# Interface variants of a minibinder against a Thermoplasmata GHMP kinase N-terminal domain-containing protein

Target sequence: MEISFTKAFSPAHISLGFVPHINEKEPLKTGSRGFGICLSEGATAEVGRGKGILEYTLNGRRGDREFLGGFIKRVEAKLGRELPEKNPGFESLKVRTVLSFPLSQGYGMSASSLLSIALAIYAFLEREKILSMGSKVDSLKFQERMREGFFSPETGKDVSKIFRILVESVHEYEVEMLWGLGDVVGALRGGVEIRREPGVPPHGRVEKVFFPDEGFLYTAVLGREIPTPDILRDRSTLERIKVAYKEALKTLRGKITPKRFLGAGELFGRRSRLAPVEILEAVERLKEEGLPSSPVMIGNTVCAYLPEERIDAIYRELEGSHRRADRSWEAIIMEELKRRLDGVLDDFPLIFSKICRVDYMGARITFTKDG

Starting binder sequence: SKEEQQEEANDLRFRMNGLNKQTILVKDEEDKKKLIKNLKKLLARVEKFEELYGGFEKDVKEIKDLYEEYMKEAEAL

This is the structural model for those sequences.
Amino acid sequence: MEISFTKAFSPAHISLGFVPHINEKEPLKTGSRGFGICLSEGATAEVGRGKGILEYTLNGRRGDREFLGGFIKRVEAKLGRELPEKNPGFESLKVRTVLSFPLSQGYGMSASSLLSIALAIYAFLEREKILSMGSKVDSLKFQERMREGFFSPETGKDVSKIFRILVESVHEYEVEMLWGLGDVVGALRGGVEIRREPGVPPHGRVEKVFFPDEGFLYTAVLGREIPTPDILRDRSTLERIKVAYKEALKTLRGKITPKRFLGAGELFGRRSRLAPVEILEAVERLKEEGLPSSPVMIGNTVCAYLPEERIDAIYRELEGSHRRADRSWEAIIMEELKRRLDGVLDDFPLIFSKICRVDYMGARITFTKDG
Amino acid sequence: SKEEQQEEANDLRFRMNGLNKQTILVKDEEDKKKLIKNLKKLLARVEKFEELYGGFEKDVKEIKDLYEEYMKEAEAL
């Protein structure tokens, strides 16, 4: 039997403001209130049957098998009787991940990576069950069925206990590491959101925000990583965060535009003192270009919102140019916008930047072998 | 490249689905008009993609079918 892979995607999640809530007795109620945005790029995971040992790669290099092994052992223990009697043996999985953003810079990539792996494992288990019954797997129908479960906003129903256990396991692992406490629920639900109460479903409360245009997000990393646990352990910093969040949230009443949303993020970054001076200078530079801009929490990262009229203007500038017909206009426009905005920041220590859209779909299964 | 063009087709389908996900966020007639405007603009992008690139007839048909379904839902709001 030929080995096949299941795939999943989890968007990156940037938080522009937050306040942590730690419930030591109930990790599923631990999380953050906050406000953030899911990005159209993030973490992709492929899962298949390995050759008797756990195989793990991250961006083409060997991943931390002890870290992933610990997560997998947690999942296996929690699933227990939910696993089929002929369990494939989680320590014999092959896991390949690709991250579009750097870790520890505010993109929520630890949560997105684990969530994508968990969803790919879920799809792997469900596909093996279907195949064991002699059925054929239709990739689009399979993907749609997997998306209707635990995080469906229309029903709010949990259609799969296995899916719920996997999502809960990702969140619990993030809580134990004291990482992005709101990133799992953010990435899972997608879009632009305000987290009103902490935790993962059935706990927590998330309000979605309607951005009325099809803009891009520019993000840039201008410095070294900032470890989240160091921030969350400092009592005086936590007090500043609470005050800053209260003030930022006051600006998010009524109809919320990208300008107001990112403006609340800038206010939070200044009042909490979590935004480095260089990041605040970059925010001002991008605002001078007429773009809403904010620090990204927690990292040496800045973002800016490119409204649709800016995108349309670049399209019109380039429409008459001589280009190869084999290139997509979207790619050309994104490359040009990235080049221009990197140029705005050319006197900063620019390490990484990317242009992307808002991901309104959230984390999802993407792979089904159809041929 | 054909790979870039396939990625754009995938992105157009994804964006069409993303606009439909915003339907539940519509609170008033102004939001409804903006959603409808965005659906129409995205269809125009799909039509431009179809004009520029061959070999994606199945993708384009799927995306146009989604548009028809999602526009009907949006107009019913």

The target was a GHMP kinase N-terminal domain-containing protein from Thermoplasmata, and the 77-residue minibinder met it mainly through helices 1 and 2. The site combined nonpolar target residues (Phe210, Pro212, Tyr360, Met361) with acidic ones (Glu214, Glu308, Asp312, Glu330) and basic ones (Lys255, Arg357, Arg364). All structures and effects described here were computed by comparing predicted interfaces, and none was measured. Each round mutated the best design so far, called the parent, and was judged against it.

## The middle of helix 1 and positions on helix 2

Round 1 introduced Lys21Arg/Asp31Pro. Binder Lys21 had rested against target Met361, while binder Asp31 had touched target Phe210 and formed a salt bridge with target Lys255. The variant ranked lower, and the starting design remained the parent. No reliable binding mode emerged. Proline would remove the charge pair and might disturb helix 2, but its effect could not be separated from that of the arginine.

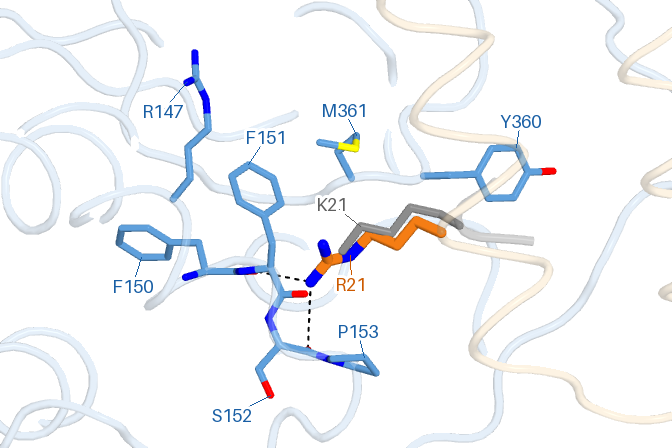
Lys21Arg near target Arg147, Tyr360 and Met361, with the old side chain in gray, the new one in orange and target residues in blue. Dashes in these pictures mark polar contacts in a single prediction; the discussion ignores those that don't recur across predictions.

Round 2 tested Arg15Val/Lys48Met. Binder Arg15 had paired with target Glu214 while lying against the like-charged target Arg357, and binder Lys48 had only grazed target Tyr315. Predicted binding was weaker, and the pair was dropped. The binder could not be placed with confidence. A short, neutral valine cannot form the salt bridge, which may explain part of the loss.

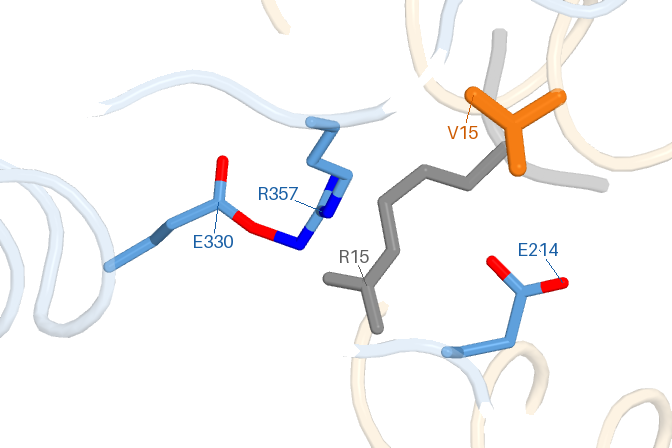
Arg15Val with target Glu214, Glu330 and Arg357.

In round 3, Arg15His/Arg45Gln replaced the same partner of target Glu214, along with a helix 2 arginine that had no consistent target contact. Predicted affinity fell, leaving the parent unchanged. The arrangement of the complex was again uncertain. Histidine is shorter than arginine and mostly uncharged, so it was plausibly a poorer match for the glutamate.

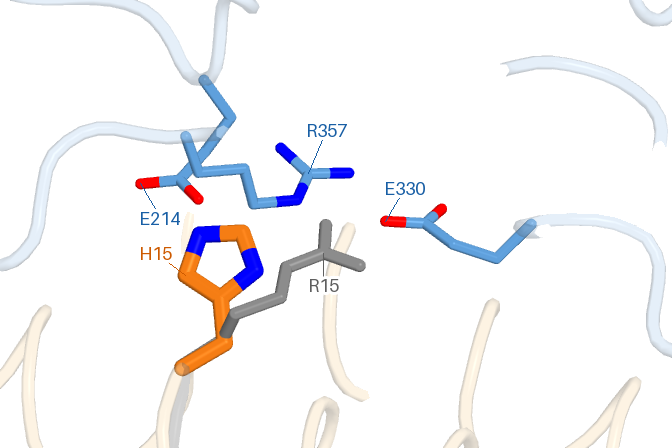
Arg15His, overlaid on the parent's pose, with target Glu214, Glu330 and Arg357.

## Helix 2 near target Asp312 and the charges of helix 1

Round 4 brought in Lys41Arg/Lys48Asp. Binder Lys41 had bridged target Glu308 and Asp312, whereas binder Lys48 had made only its marginal contact with target Tyr315. This variant ranked far higher and became the parent.

The binder shifted on the target. Its Arg41 kept the bridge to target Asp312, and its Asp48 lay against target Ser328 and hydrogen-bonded to the backbone of target Trp329. The start of helix 1 gave up contacts with target residues 326 to 328 and found others at target Lys7, Phe367 and Lys369. Aspartate readily accepts hydrogen bonds from backbone amides and may have anchored the new position, although neither mutation was tested alone.

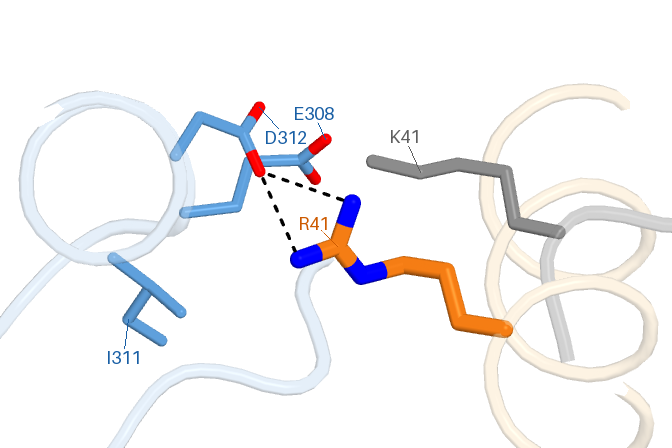
Lys41Arg with target Glu308, Ile311 and Asp312.

Round 5 applied Glu3Asp/Arg41Ala to two binder residues that had formed salt bridges, Glu3 with target Lys369 and Arg41 with target Asp312. Predicted affinity fell sharply, and neither mutation was kept. The prediction gave no dependable geometry. Alanine cannot pair with an acid and aspartate has less reach than glutamate, so both bridges may have suffered.

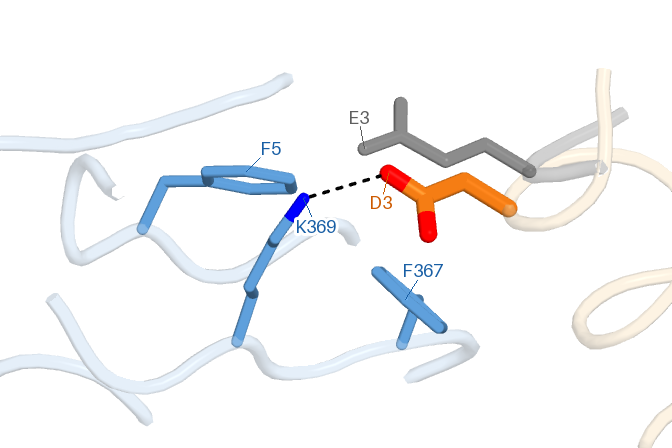
Glu3Asp with target Phe5, Phe367 and Lys369.

The mutations in round 6 were Arg15Lys/Leu35Tyr. In this parent, binder Arg15 bridged target Glu214 and Glu330 and touched target Arg357, while binder Leu35 brushed target Phe210. The pair was predicted to be very harmful and was discarded. Without a trustworthy complex, the cause stayed open. Lysine preserves the charge but may have lacked the reach and hydrogen bonding of arginine, or tyrosine may have been too bulky beside target Phe210.

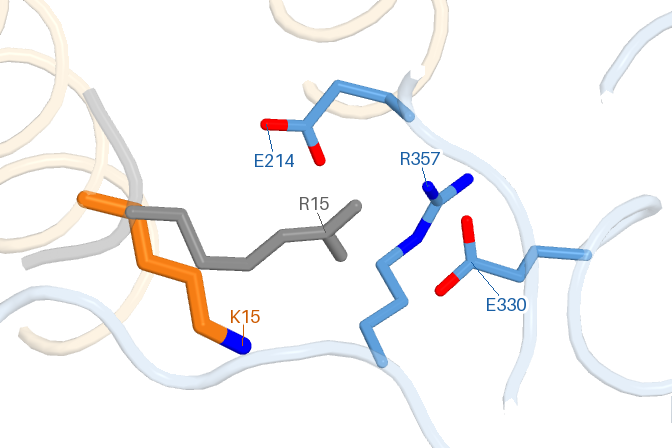
Arg15Lys with target Glu214, Glu330 and Arg357.

## The target loop from Phe210 to Glu214

Round 7 combined Lys34Ala/Asn38Lys. Binder Lys34 had leaned on target Pro212, and binder Asn38 had touched target Glu214 and hydrogen-bonded to its backbone. Predicted binding was stronger, and both mutations were carried forward.

Binder Ala34 sat against target Phe210 and Pro212. Binder Lys38 ran along target Phe210, Asp213 and Glu214, forming a salt bridge with the glutamate and a hydrogen bond to the backbone of target Phe211. Binder Leu52 and Tyr53 also gained contacts with target Arg327 and Asp326, respectively, while the start of helix 1 lost some. A small nonpolar residue and a long cation probably suited the hydrophobic and acidic halves of this loop.

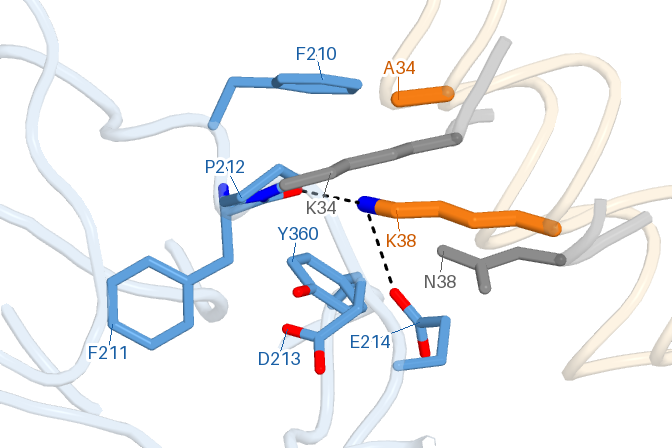
Asn38Lys and Lys34Ala with target Phe210 through Glu214 and Tyr360.

Round 8 examined Gln22His/Lys38Glu. Binder Gln22 had packed against target Phe210 and Tyr360 and hydrogen-bonded to target Glu214, the acid with which binder Lys38 paired. The variant ranked far lower, so the parent stood. Its placement was unresolved, but a glutamate facing target Asp213 and Glu214 would be expected to turn attraction into repulsion. The histidine may have contributed as well.

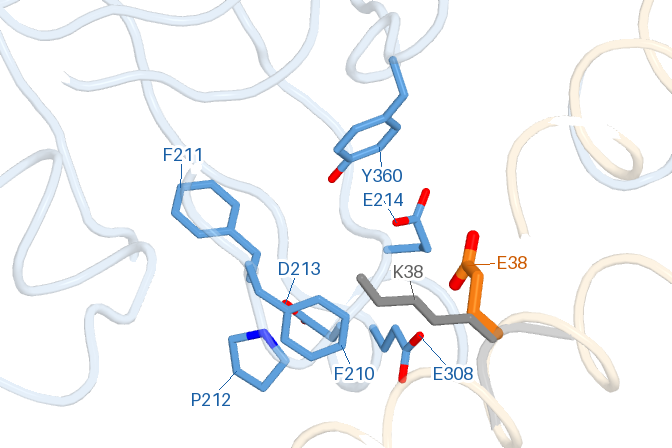
Lys38Glu, overlaid on the parent's pose, with target Phe210 through Glu214, Glu308 and Tyr360.

## Target Met361, Arg364 and the acidic patches

Round 9 placed Phe14Asp/Ile24Pro in helix 1. Binder Phe14 had lain against target Arg147 and Arg364, and binder Ile24 had scarcely reached target Glu154. Predicted affinity rose, and this variant took over as parent.

Binder Asp14 formed a salt bridge with target Arg364, while binder Pro24 had no lasting target contact. Elsewhere, binder Lys21 gained a bridge to target Glu144, despite approaching target Arg147, and binder Lys38 lost its packing against target Phe210. An acid plausibly complemented this basic patch better than an aromatic ring had. The contacts did not explain what the proline contributed, if anything.

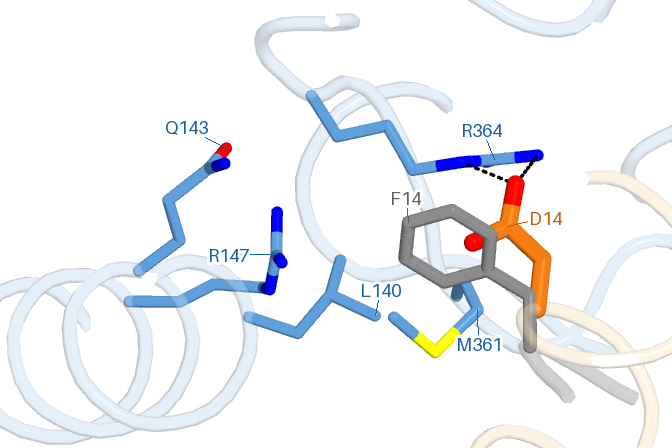
Phe14Asp with target Leu140, Gln143, Arg147, Met361 and Arg364.

In round 10, Asp14Gln/Lys38Glu altered the binder residues that had bridged target Arg364 and Glu214, respectively. Predicted binding was much weaker, and the parent was retained. Both new side chains still touched those partners, but neither formed a salt bridge, and binder Glu38 lay near the like-charged target Glu308. Binder Lys21 also lost contacts with target Glu144 and Met361. Packing alone apparently could not replace charge pairing, though the share of each mutation was unknown.

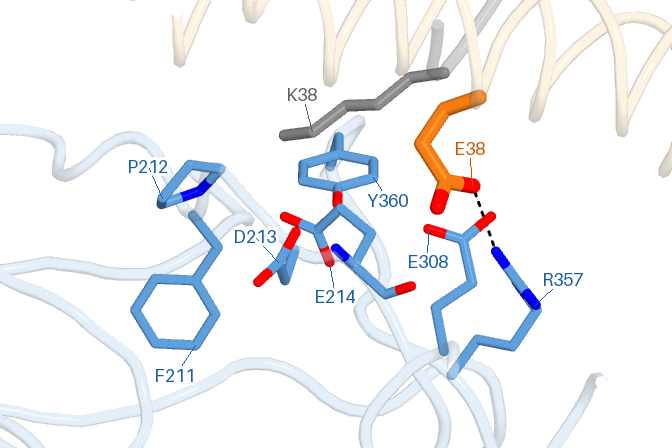
Lys38Glu with target Phe211 through Glu214, Glu308 and Arg357.

Round 11 made the changes Asn17His/Arg45Val. Binder Asn17 had contacted target Met361, and binder Arg45 by now formed a salt bridge with target Glu330. The pair was predicted to be roughly neutral and was not adopted. Binder His17 preserved the methionine contact, whereas binder Val45 hardly reached the glutamate. Binder Lys21 lost its bridge to target Glu144, but binder Asp14 gained one to target Arg147, so gains and losses may have balanced.

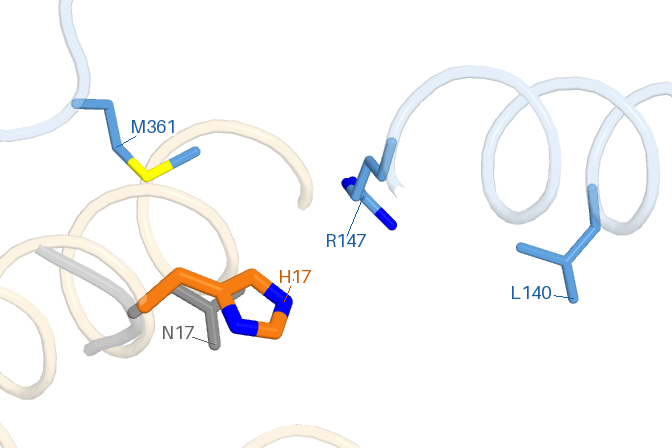
Asn17His with target Leu140, Arg147 and Met361.

## The aromatic patch at target Phe210 and Tyr360

Round 12 paired Arg15Leu/Gln22Arg. Binder Arg15 had bridged target Glu330 beside target Arg357, and binder Gln22 had touched target Phe210 and Tyr360 while hydrogen-bonding to target Glu214. The combination was expected to hurt binding greatly and was set aside.

Binder Arg22 kept the aromatic packing, formed a salt bridge with target Glu214 and hydrogen-bonded to target Tyr360. Binder Leu15, however, retained only the packing against target Arg357, and binder Asp11 lost its bridge to that residue. Since binder Arg13 and Asp14 also lost contacts, disruption around position 15 probably outweighed any local gain at position 22.

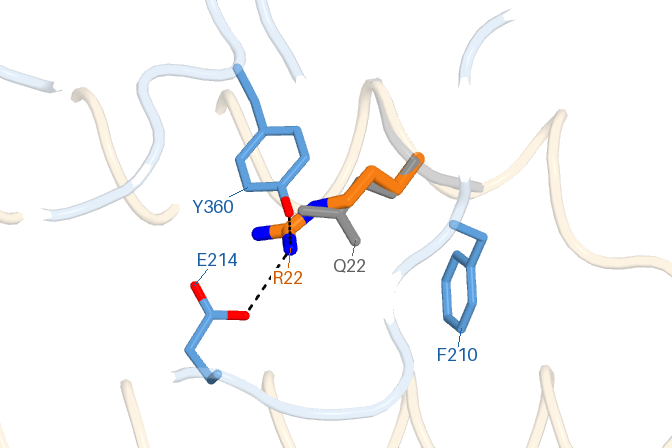
Gln22Arg with target Phe210, Glu214 and Tyr360.

Round 13 introduced Gln22Trp/Glu62Phe, replacing the same glutamine at target Phe210, Glu214 and Tyr360, and a helix 3 glutamate that had skimmed target Val137. The variant ranked lower and was not retained. Binder Trp22 spread across target Lys208, Val209, Phe210 and Tyr360 without the hydrogen bond to target Glu214, and binder Phe62 only grazed target Glu144. The binder moved, gaining salt bridges through its Arg13 and Asp14 but losing contacts through its Leu19 and Lys21. The large indole may have forced a less favorable fit.

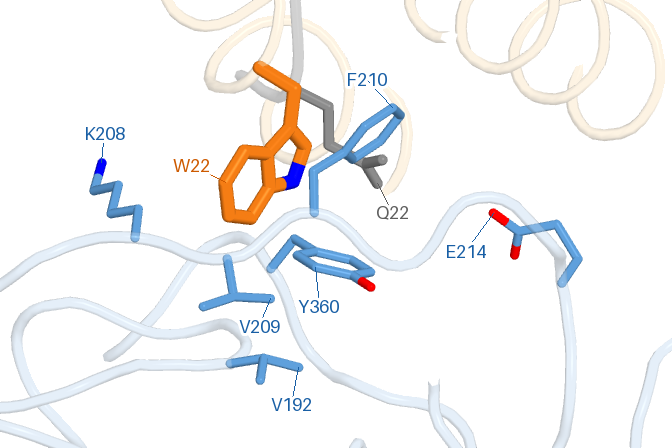
Gln22Trp with target Lys208, Val209, Phe210, Glu214 and Tyr360.

Round 14 tested Gly18Glu/Leu25Met. Binder Gly18 had lightly touched target Tyr360 and Met361, and binder Leu25 had rested on target Lys208 and Phe210. Predicted affinity fell, and the parent stayed. Binder Glu18 packed against target Tyr360, while binder Met25 kept only target Phe210. The binder shifted, gaining contacts near its N-terminus but losing the salt bridges from its Asp11 and Asp14 to target Arg357 and Arg364. A long side chain in place of glycine may have displaced helix 1.

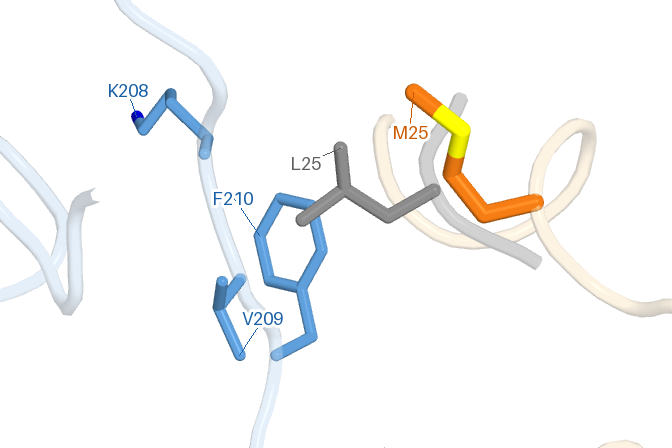
Leu25Met with target Lys208, Val209 and Phe210.

## The interface as a whole

The best design overall came from round 9 and ranked far higher than the start. It carried Phe14Asp/Ile24Pro/Lys34Ala/Asn38Lys/Lys41Arg/Lys48Asp, and its interface was predicted with confidence.

Its sequence was: SKEEQQEEANDLRDRMNGLNKQTPLVKDEEDKKALIKKLKRLLARVEDFEELYGGFEKDVKEIKDLYEEYMKEAEAL

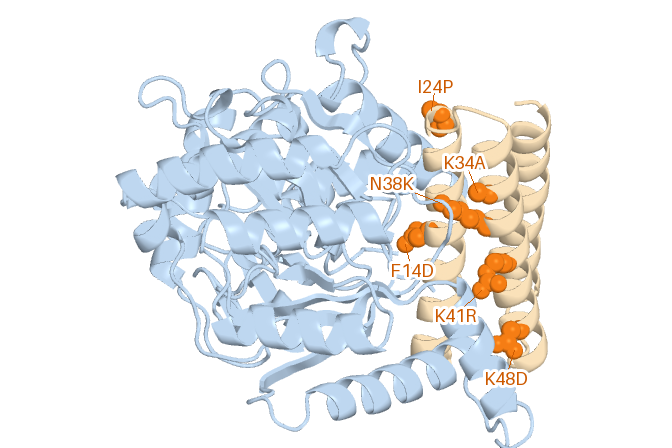
The whole final complex, with the target in pale blue, the binder in pale orange and side chains that differ from the start as orange spheres.

The predictions favored a nonpolar center surrounded by matched charges, although every inference rested on paired mutations. Binder Gln22, Leu25, Asp31, Ala34 and Leu35 covered target Phe210, and binder Asn17 and Lys21 covered target Met361. Long cations were favored at binder position 38, facing target Glu214, and at position 41, facing target Glu308 and Asp312. Arginine was preferred at binder position 15, beside target Glu330. Aspartate suited binder position 14, opposite target Arg364, and position 48, where it met target Arg324 and the backbone of target Trp329.

The predictions disfavored variants with an acid at binder position 38, alanine at 41, any tested replacement of Arg15, or bulkier residues at 18, 22 or 35, whereas positions 17 and 45 tolerated a joint change. Extra local contacts were not expected to be enough when they came with the loss of charge pairs along helix 1.